Side-chain changes in a minibinder against the ribonuclease P protein

The target was the ribonuclease P protein component from Thermodesulfobacteriota.

Target sequence: MSFAVSLSFPKELKIRTNSEYEEIFGKSKRLSTDHFNILFAPNSLGYPRVGLVVGKKAVPGAVERNRVKRVLREVFRLNKSLFGSMDVVFVAKKGSEKLDYSLARKEIEEIVRSKLS

Starting binder, 93 residues: EYAEAILAFLINGEDYDPRYSRAANLKSAEDFIEWAKEAARENGASLKVIDIEQMDDIIFILTFEVTYKENGKERTRKRYVMVDDDGDVPEYD

Computed backbone of the complex, before any changes:
Amino acid sequence: MSFAVSLSFPKELKIRTNSEYEEIFGKSKRLSTDHFNILFAPNSLGYPRVGLVVGKKAVPGAVERNRVKRVLREVFRLNKSLFGSMDVVFVAKKGSEKLDYSLARKEIEEIVRSKLS
Amino acid sequence: EYAEAILAFLINGEDYDPRYSRAANLKSAEDFIEWAKEAARENGASLKVIDIEQMDDIIFILTFEVTYKENGKERTRKRYVMVDDDGDVPEYD
């Protein structure tokens, strides 16, 4: 049995508490794309964690907000190696509900690779 | 009742209940700040705004300090709170 990069989304990969989010807000660097703000900060865990903020002002419909969350979870889950040992928060902007996985991944990957090199 | 919950949010970062935003009839991030200062004052605490960062047209990150009494001792906590341009705290997921 060989080890491989896991494509699962276990609970420890989620940023969970308000205190954890606030720590990230206070020390993270900000990146901006057309459809997302991305906050990221190094962690000491050896693996990435993700948080999501999909607000009503950016995405008014509840069904659409849930879809944006699912798309972002998939981008994170399938591309964990892109994020290294970082805590990452995706904040959706207006129009993000129009992106599928492919478009969202491309947009996020491009900015992350340019800044985490 | 509301005051206890609001102060717990302001001091300890417990989950924000959006009912308090709607009850205060907030219409902006500035309204959230003024509401928070008054709520702190009404409960024997004080709130000082350290920084207001606007991330985009909708999202702000507020940095403030809450000074309060705990077991007769004065304490200060620094808080980082995300709000939108209607003064609502979004859910974190």

All structures and changes in binding described here were computed, and none was confirmed by measurement.

The first variant combined Y20→E, A23→E, K37→I and R41→K in the binder, and was predicted to be about as potent as the starting design. These helical positions had made no steady target contact. The new E23 formed a salt bridge with target K56, while binder R79 lost its bridge to target E22, so gains and losses may have cancelled. The substitutions were not kept.

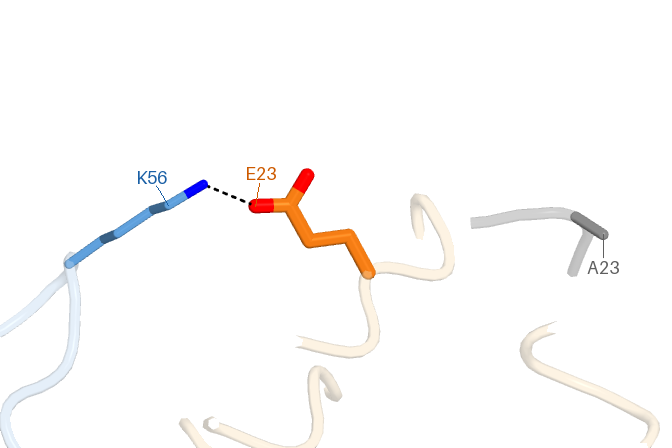
A23→E near target K56, with the old binder overlaid on the new pose; in close-ups the old side chain is gray, the new one orange and target residues blue. The close-ups each come from a single predicted structure, whose polar contacts are dashed; the description keeps to bonds found in a majority of the models.

With M82→Q, the target was expected to be held far more weakly. M82, on the binder's third strand, had rested against target F25 and V53, and the variant could not be placed reliably on the target. Glutamine has a similar reach, but its polar amide probably suited this greasy patch poorly.

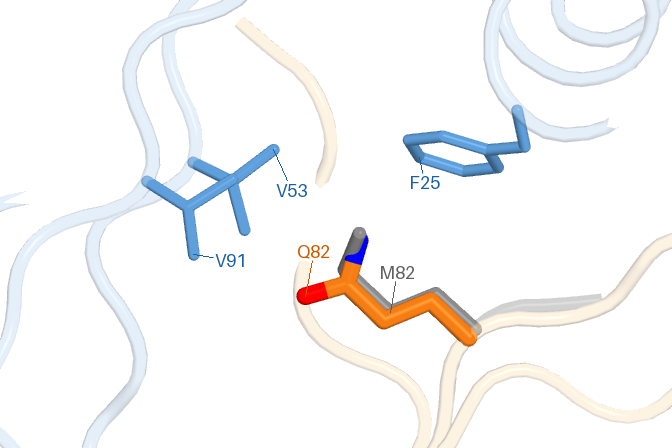
M82→Q with target F25, V53 and V91.

D93→S, at the binder's C-terminus, made little difference to predicted binding and was not adopted. Serine gave up the salt bridges to target K69 and R73, but hydrogen-bonded to K69 and preserved the backbone hydrogen bonds to target Y21 and L52. The side-chain charge therefore seemed dispensable.

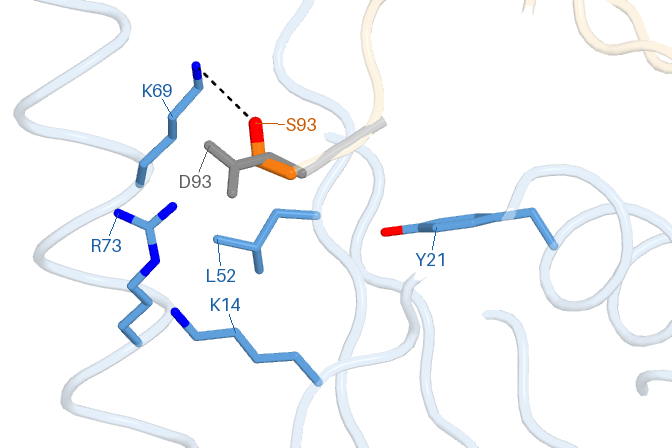
D93→S with target Y21, L52, K69 and R73.

Given P90→A, the binder was modelled as binding far less avidly. This loop proline had touched target V53, and no dependable binding pose emerged without it. Its ring may have supplied both a snug nonpolar contact and a backbone restraint that alanine could not.

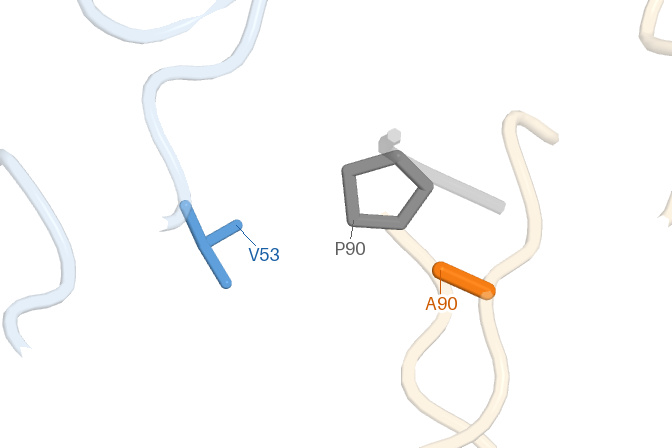
P90→A near target V53, with the variant overlaid on the earlier design's pose.

Once I58→V was made, the predicted grip stayed about the same. The binder's loop isoleucine had met target K57, A58 and K94, whereas the shorter valine kept only K57. The extra reach apparently added little, and I58 stayed.

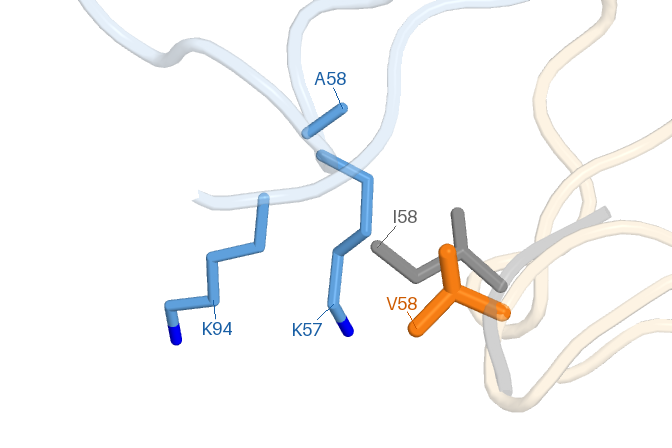
I58→V with target K57, A58 and K94.

P90→W rendered the binder far less potent in the prediction. Where proline had met target V53, tryptophan left the binding pose uncertain. With both a small and a bulky replacement faring badly, proline's particular shape or stiffness probably mattered more than nonpolar area.

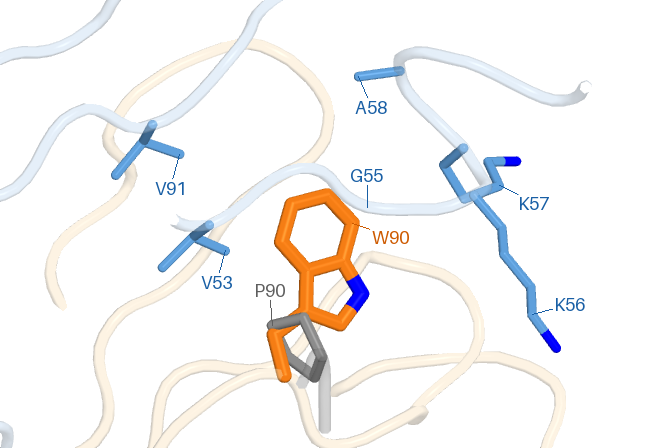
P90→W near target V53, G55 and V91, with the variant overlaid on the earlier design's pose.

Under I61→Y, the computed hold on the target was weaker. On the binder's second strand, isoleucine had leaned on target F25. Tyrosine met target R30 and L39 instead, and binder M55 shifted from target L39 toward R30, L31 and S32. The larger ring may have crowded its neighbour, and the starting design remained the best so far.

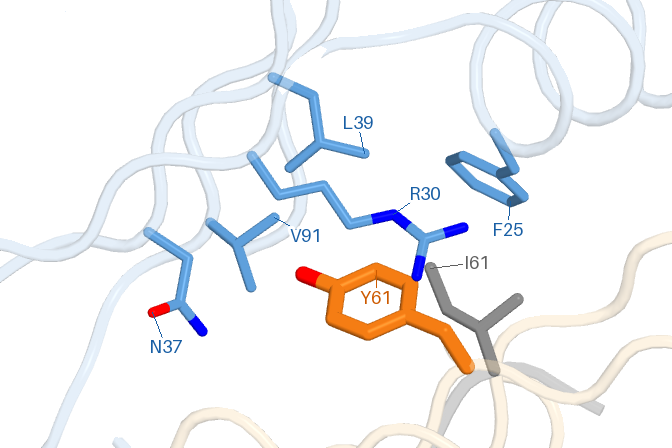
I61→Y with target F25, R30 and L39.

The combination of E1→S, G13→R, D15→P and D17→S improved predicted binding and became the best design so far. None of the new loop residues contacted the target steadily, and the hydrogen bond from the binder's G13 backbone to target N18 disappeared. Binder Y92 traded target V53 for N18, while binder D93 settled against target L52 and lost its backbone hydrogen bond to target Y21. These shifts did not clearly explain the gain, and no single substitution could be credited.

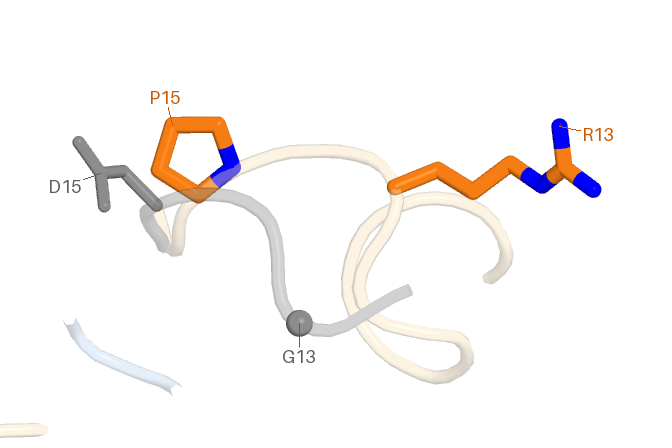
G13→R and D15→P, with the old binder overlaid on the new pose and no target residue near enough to be drawn.

With E53→M, M82→I, D86→Y and Y92→E together, the binder was expected to bind far less avidly than the new best design. No reliable pose was found. Binder E53 and D86 had formed salt bridges with target R30 and K57, M82 had covered target F25 and V53, and Y92 had lain against target N18, Y21 and F25. Losing charge pairs, reshaping a nonpolar contact and swapping a ring for an acid could each have contributed.

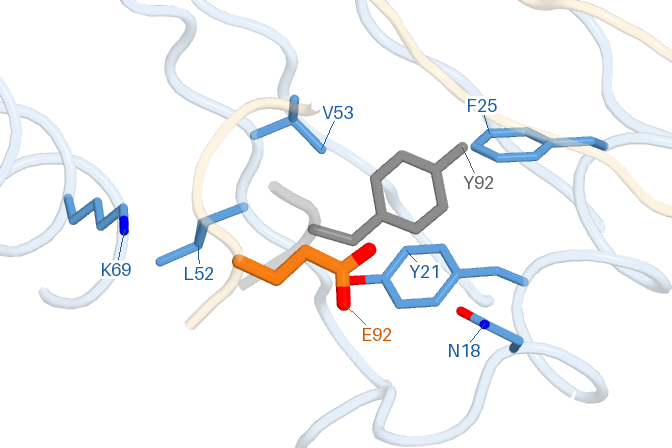
Y92→E with target N18, Y21 and F25.

Once Y92→S was made on its own, the modelled grip was far looser. Serine still touched target Y21 but no longer reached N18 or F25. This suggested that the binder needed tyrosine's broad ring to span that partly aromatic surface.

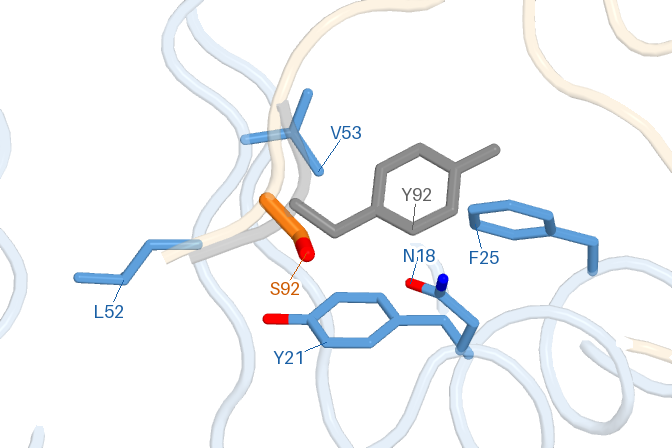
Y92→S with target N18, Y21 and F25.

M55→S left the binder far less potent by prediction. On the binder's first strand, methionine had lain across target N37 and L39, and serine retained only N37. Binder I61 also lost target F25, and binder D84 lost target K57, hinting that a small polar residue here unsettled the wider interface.

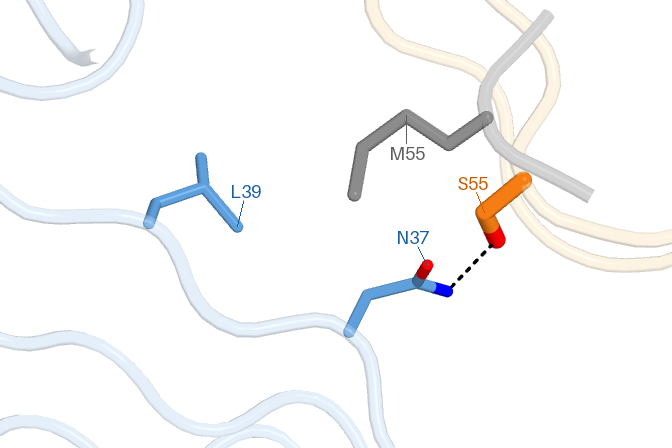
M55→S with target N37 and L39.

With M82→G, the target was predicted to be held much more weakly. Glycine lost the contact with target V53 and only grazed F25, and it is also a poor strand former. Together with the glutamine result, this pointed to a need for nonpolar bulk at binder position 82.

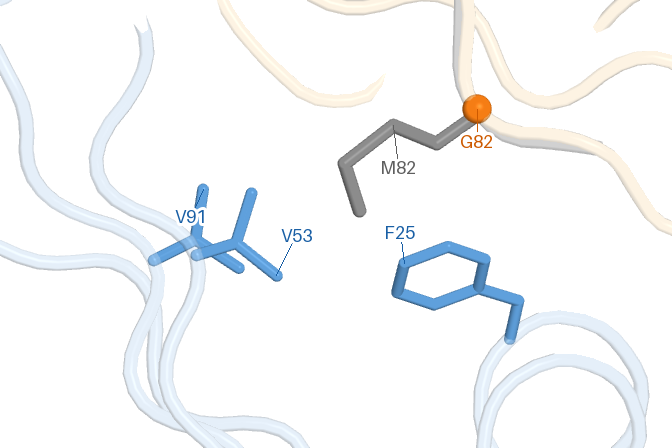
M82→G with target F25, V53 and V91.

Taken together, I58→E, I61→F, R79→V and V81→I greatly impaired computed binding. Binder E58 lost target K94 and only skimmed K57 and A58. V79 touched target E22 but could not replace arginine's salt bridge, and I81 brushed target F25 instead of E22. F61 kept target F25 and added R30 and L39, while binder M55 left L39, as it had with tyrosine at 61. Crowding may have recurred, but the causes could not be separated.

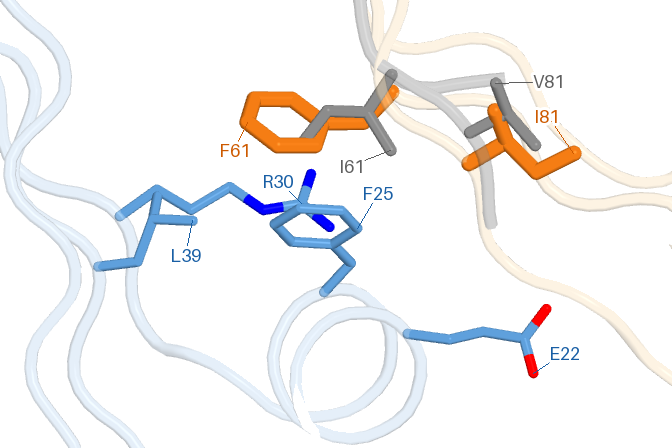
I61→F and V81→I with target E22, F25, R30 and L39.

Given D85→S, the binder was predicted to bind more avidly, and this variant became the best design so far. The loop serine gave up a salt bridge with target K57 and scarcely touched it, while binder M82 gained contact with target V91. Since binder D84 and D86 already met K57, the middle acid may have been redundant, and removing it may have eased repulsion within the loop.

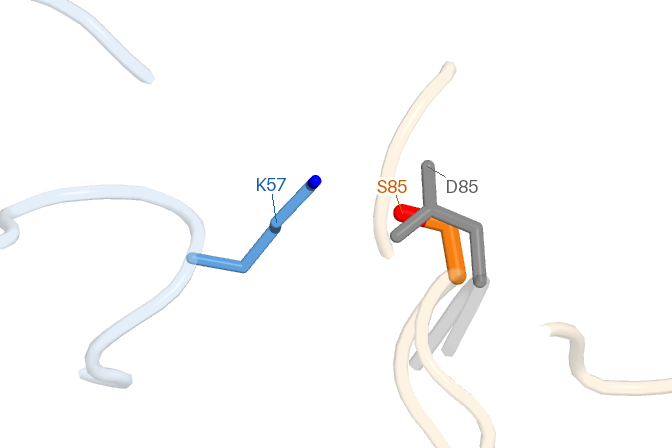
D85→S with target K57.

Once M55→L was made, the expected grip was about as tight as before, and methionine was retained. Like serine, leucine kept target N37 and lost L39. The L39 contact alone therefore could not explain serine's large penalty, and a sizeable nonpolar side chain seemed the likelier requirement.

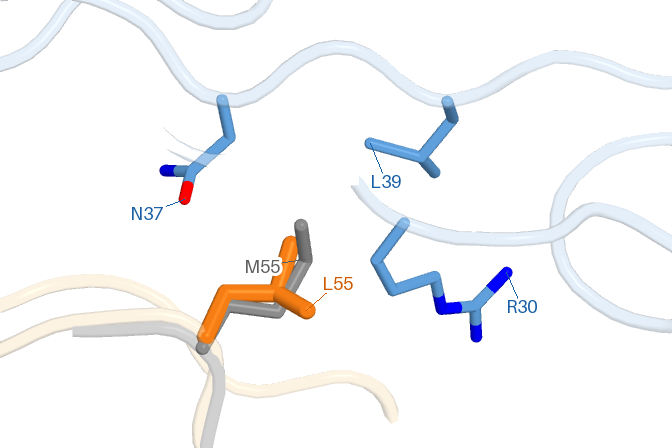
M55→L with target R30, N37 and L39.

D56→N, D84→S, E91→R and Y92→R rendered the binder far less potent in the model, which settled on no trustworthy pose. Binder D56 had hydrogen-bonded to target N37, D84 had touched target K57, and E91 had brushed target L52 and V53. The set removed Y92's ring from target N18, Y21 and F25 and added positive charge opposite a basic protein. Either could have hurt, but neither was isolated here.

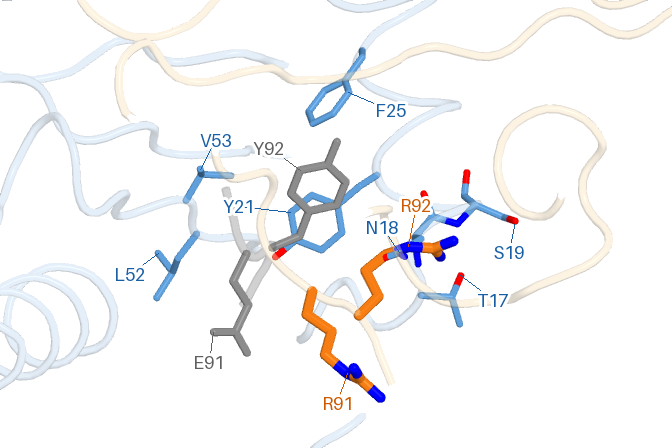
Y92→R and E91→R near target N18, Y21, F25, L52 and V53, with the variant overlaid on the earlier design's pose.

With A29→V, N43→Y, V49→L and I58→V, the predicted hold was far weaker. The first three positions had no steady target contact before or after. Binder V58 kept target K57 and K94 but lost A58, and binder N12 lost a hydrogen bond to target S19. These modest changes did not explain the drop. Since I58→V alone had been tolerated in the starting design, the other substitutions may have disturbed the binder's fold.

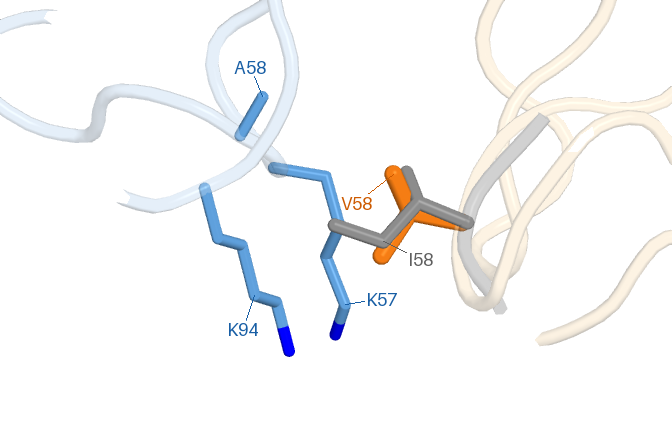
I58→V with target K57, A58 and K94.

The best design overall carried E1→S, G13→R, D15→P, D17→S and D85→S. It was predicted to bind better than the start, with a confidently modelled interface.

Final binder: SYAEAILAFLINREPYSPRYSRAANLKSAEDFIEWAKEAARENGASLKVIDIEQMDDIIFILTFEVTYKENGKERTRKRYVMVDSDGDVPEYD

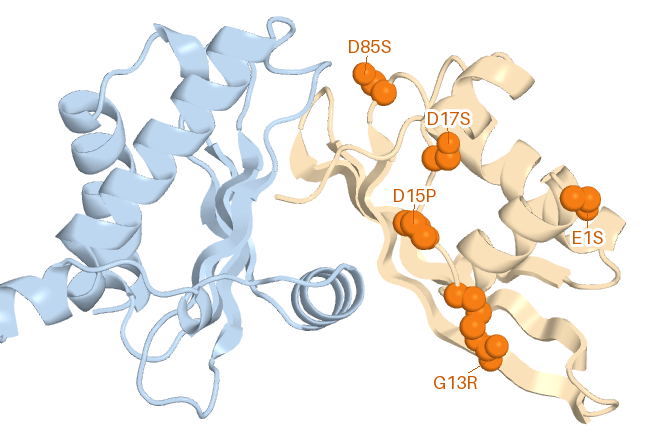
The final complex, with the target pale blue, the binder pale orange and side chains that differ from the start as orange spheres.

The predictions favored a binder that covered the target's nonpolar patch around F25, V53 and V91. That meant methionine at binder position 82, proline at 90 against target V53, and tyrosine at 92 across target N18, Y21 and F25. Position 55, beside target N37, accepted methionine or leucine, while position 61, on target F25, preferred isoleucine to tyrosine.

Around this core, the best design paired binder E53, R79 and D86 with target R30, E22 and K57, although none of these salt bridges was tested alone. Other charge pairs appeared optional, since serine was tolerated at binder position 93 and preferred at 85. The predictions argued against small or polar replacements at 55, 82 and 92, against replacing P90, and against assuming that residues away from the interface were free to change.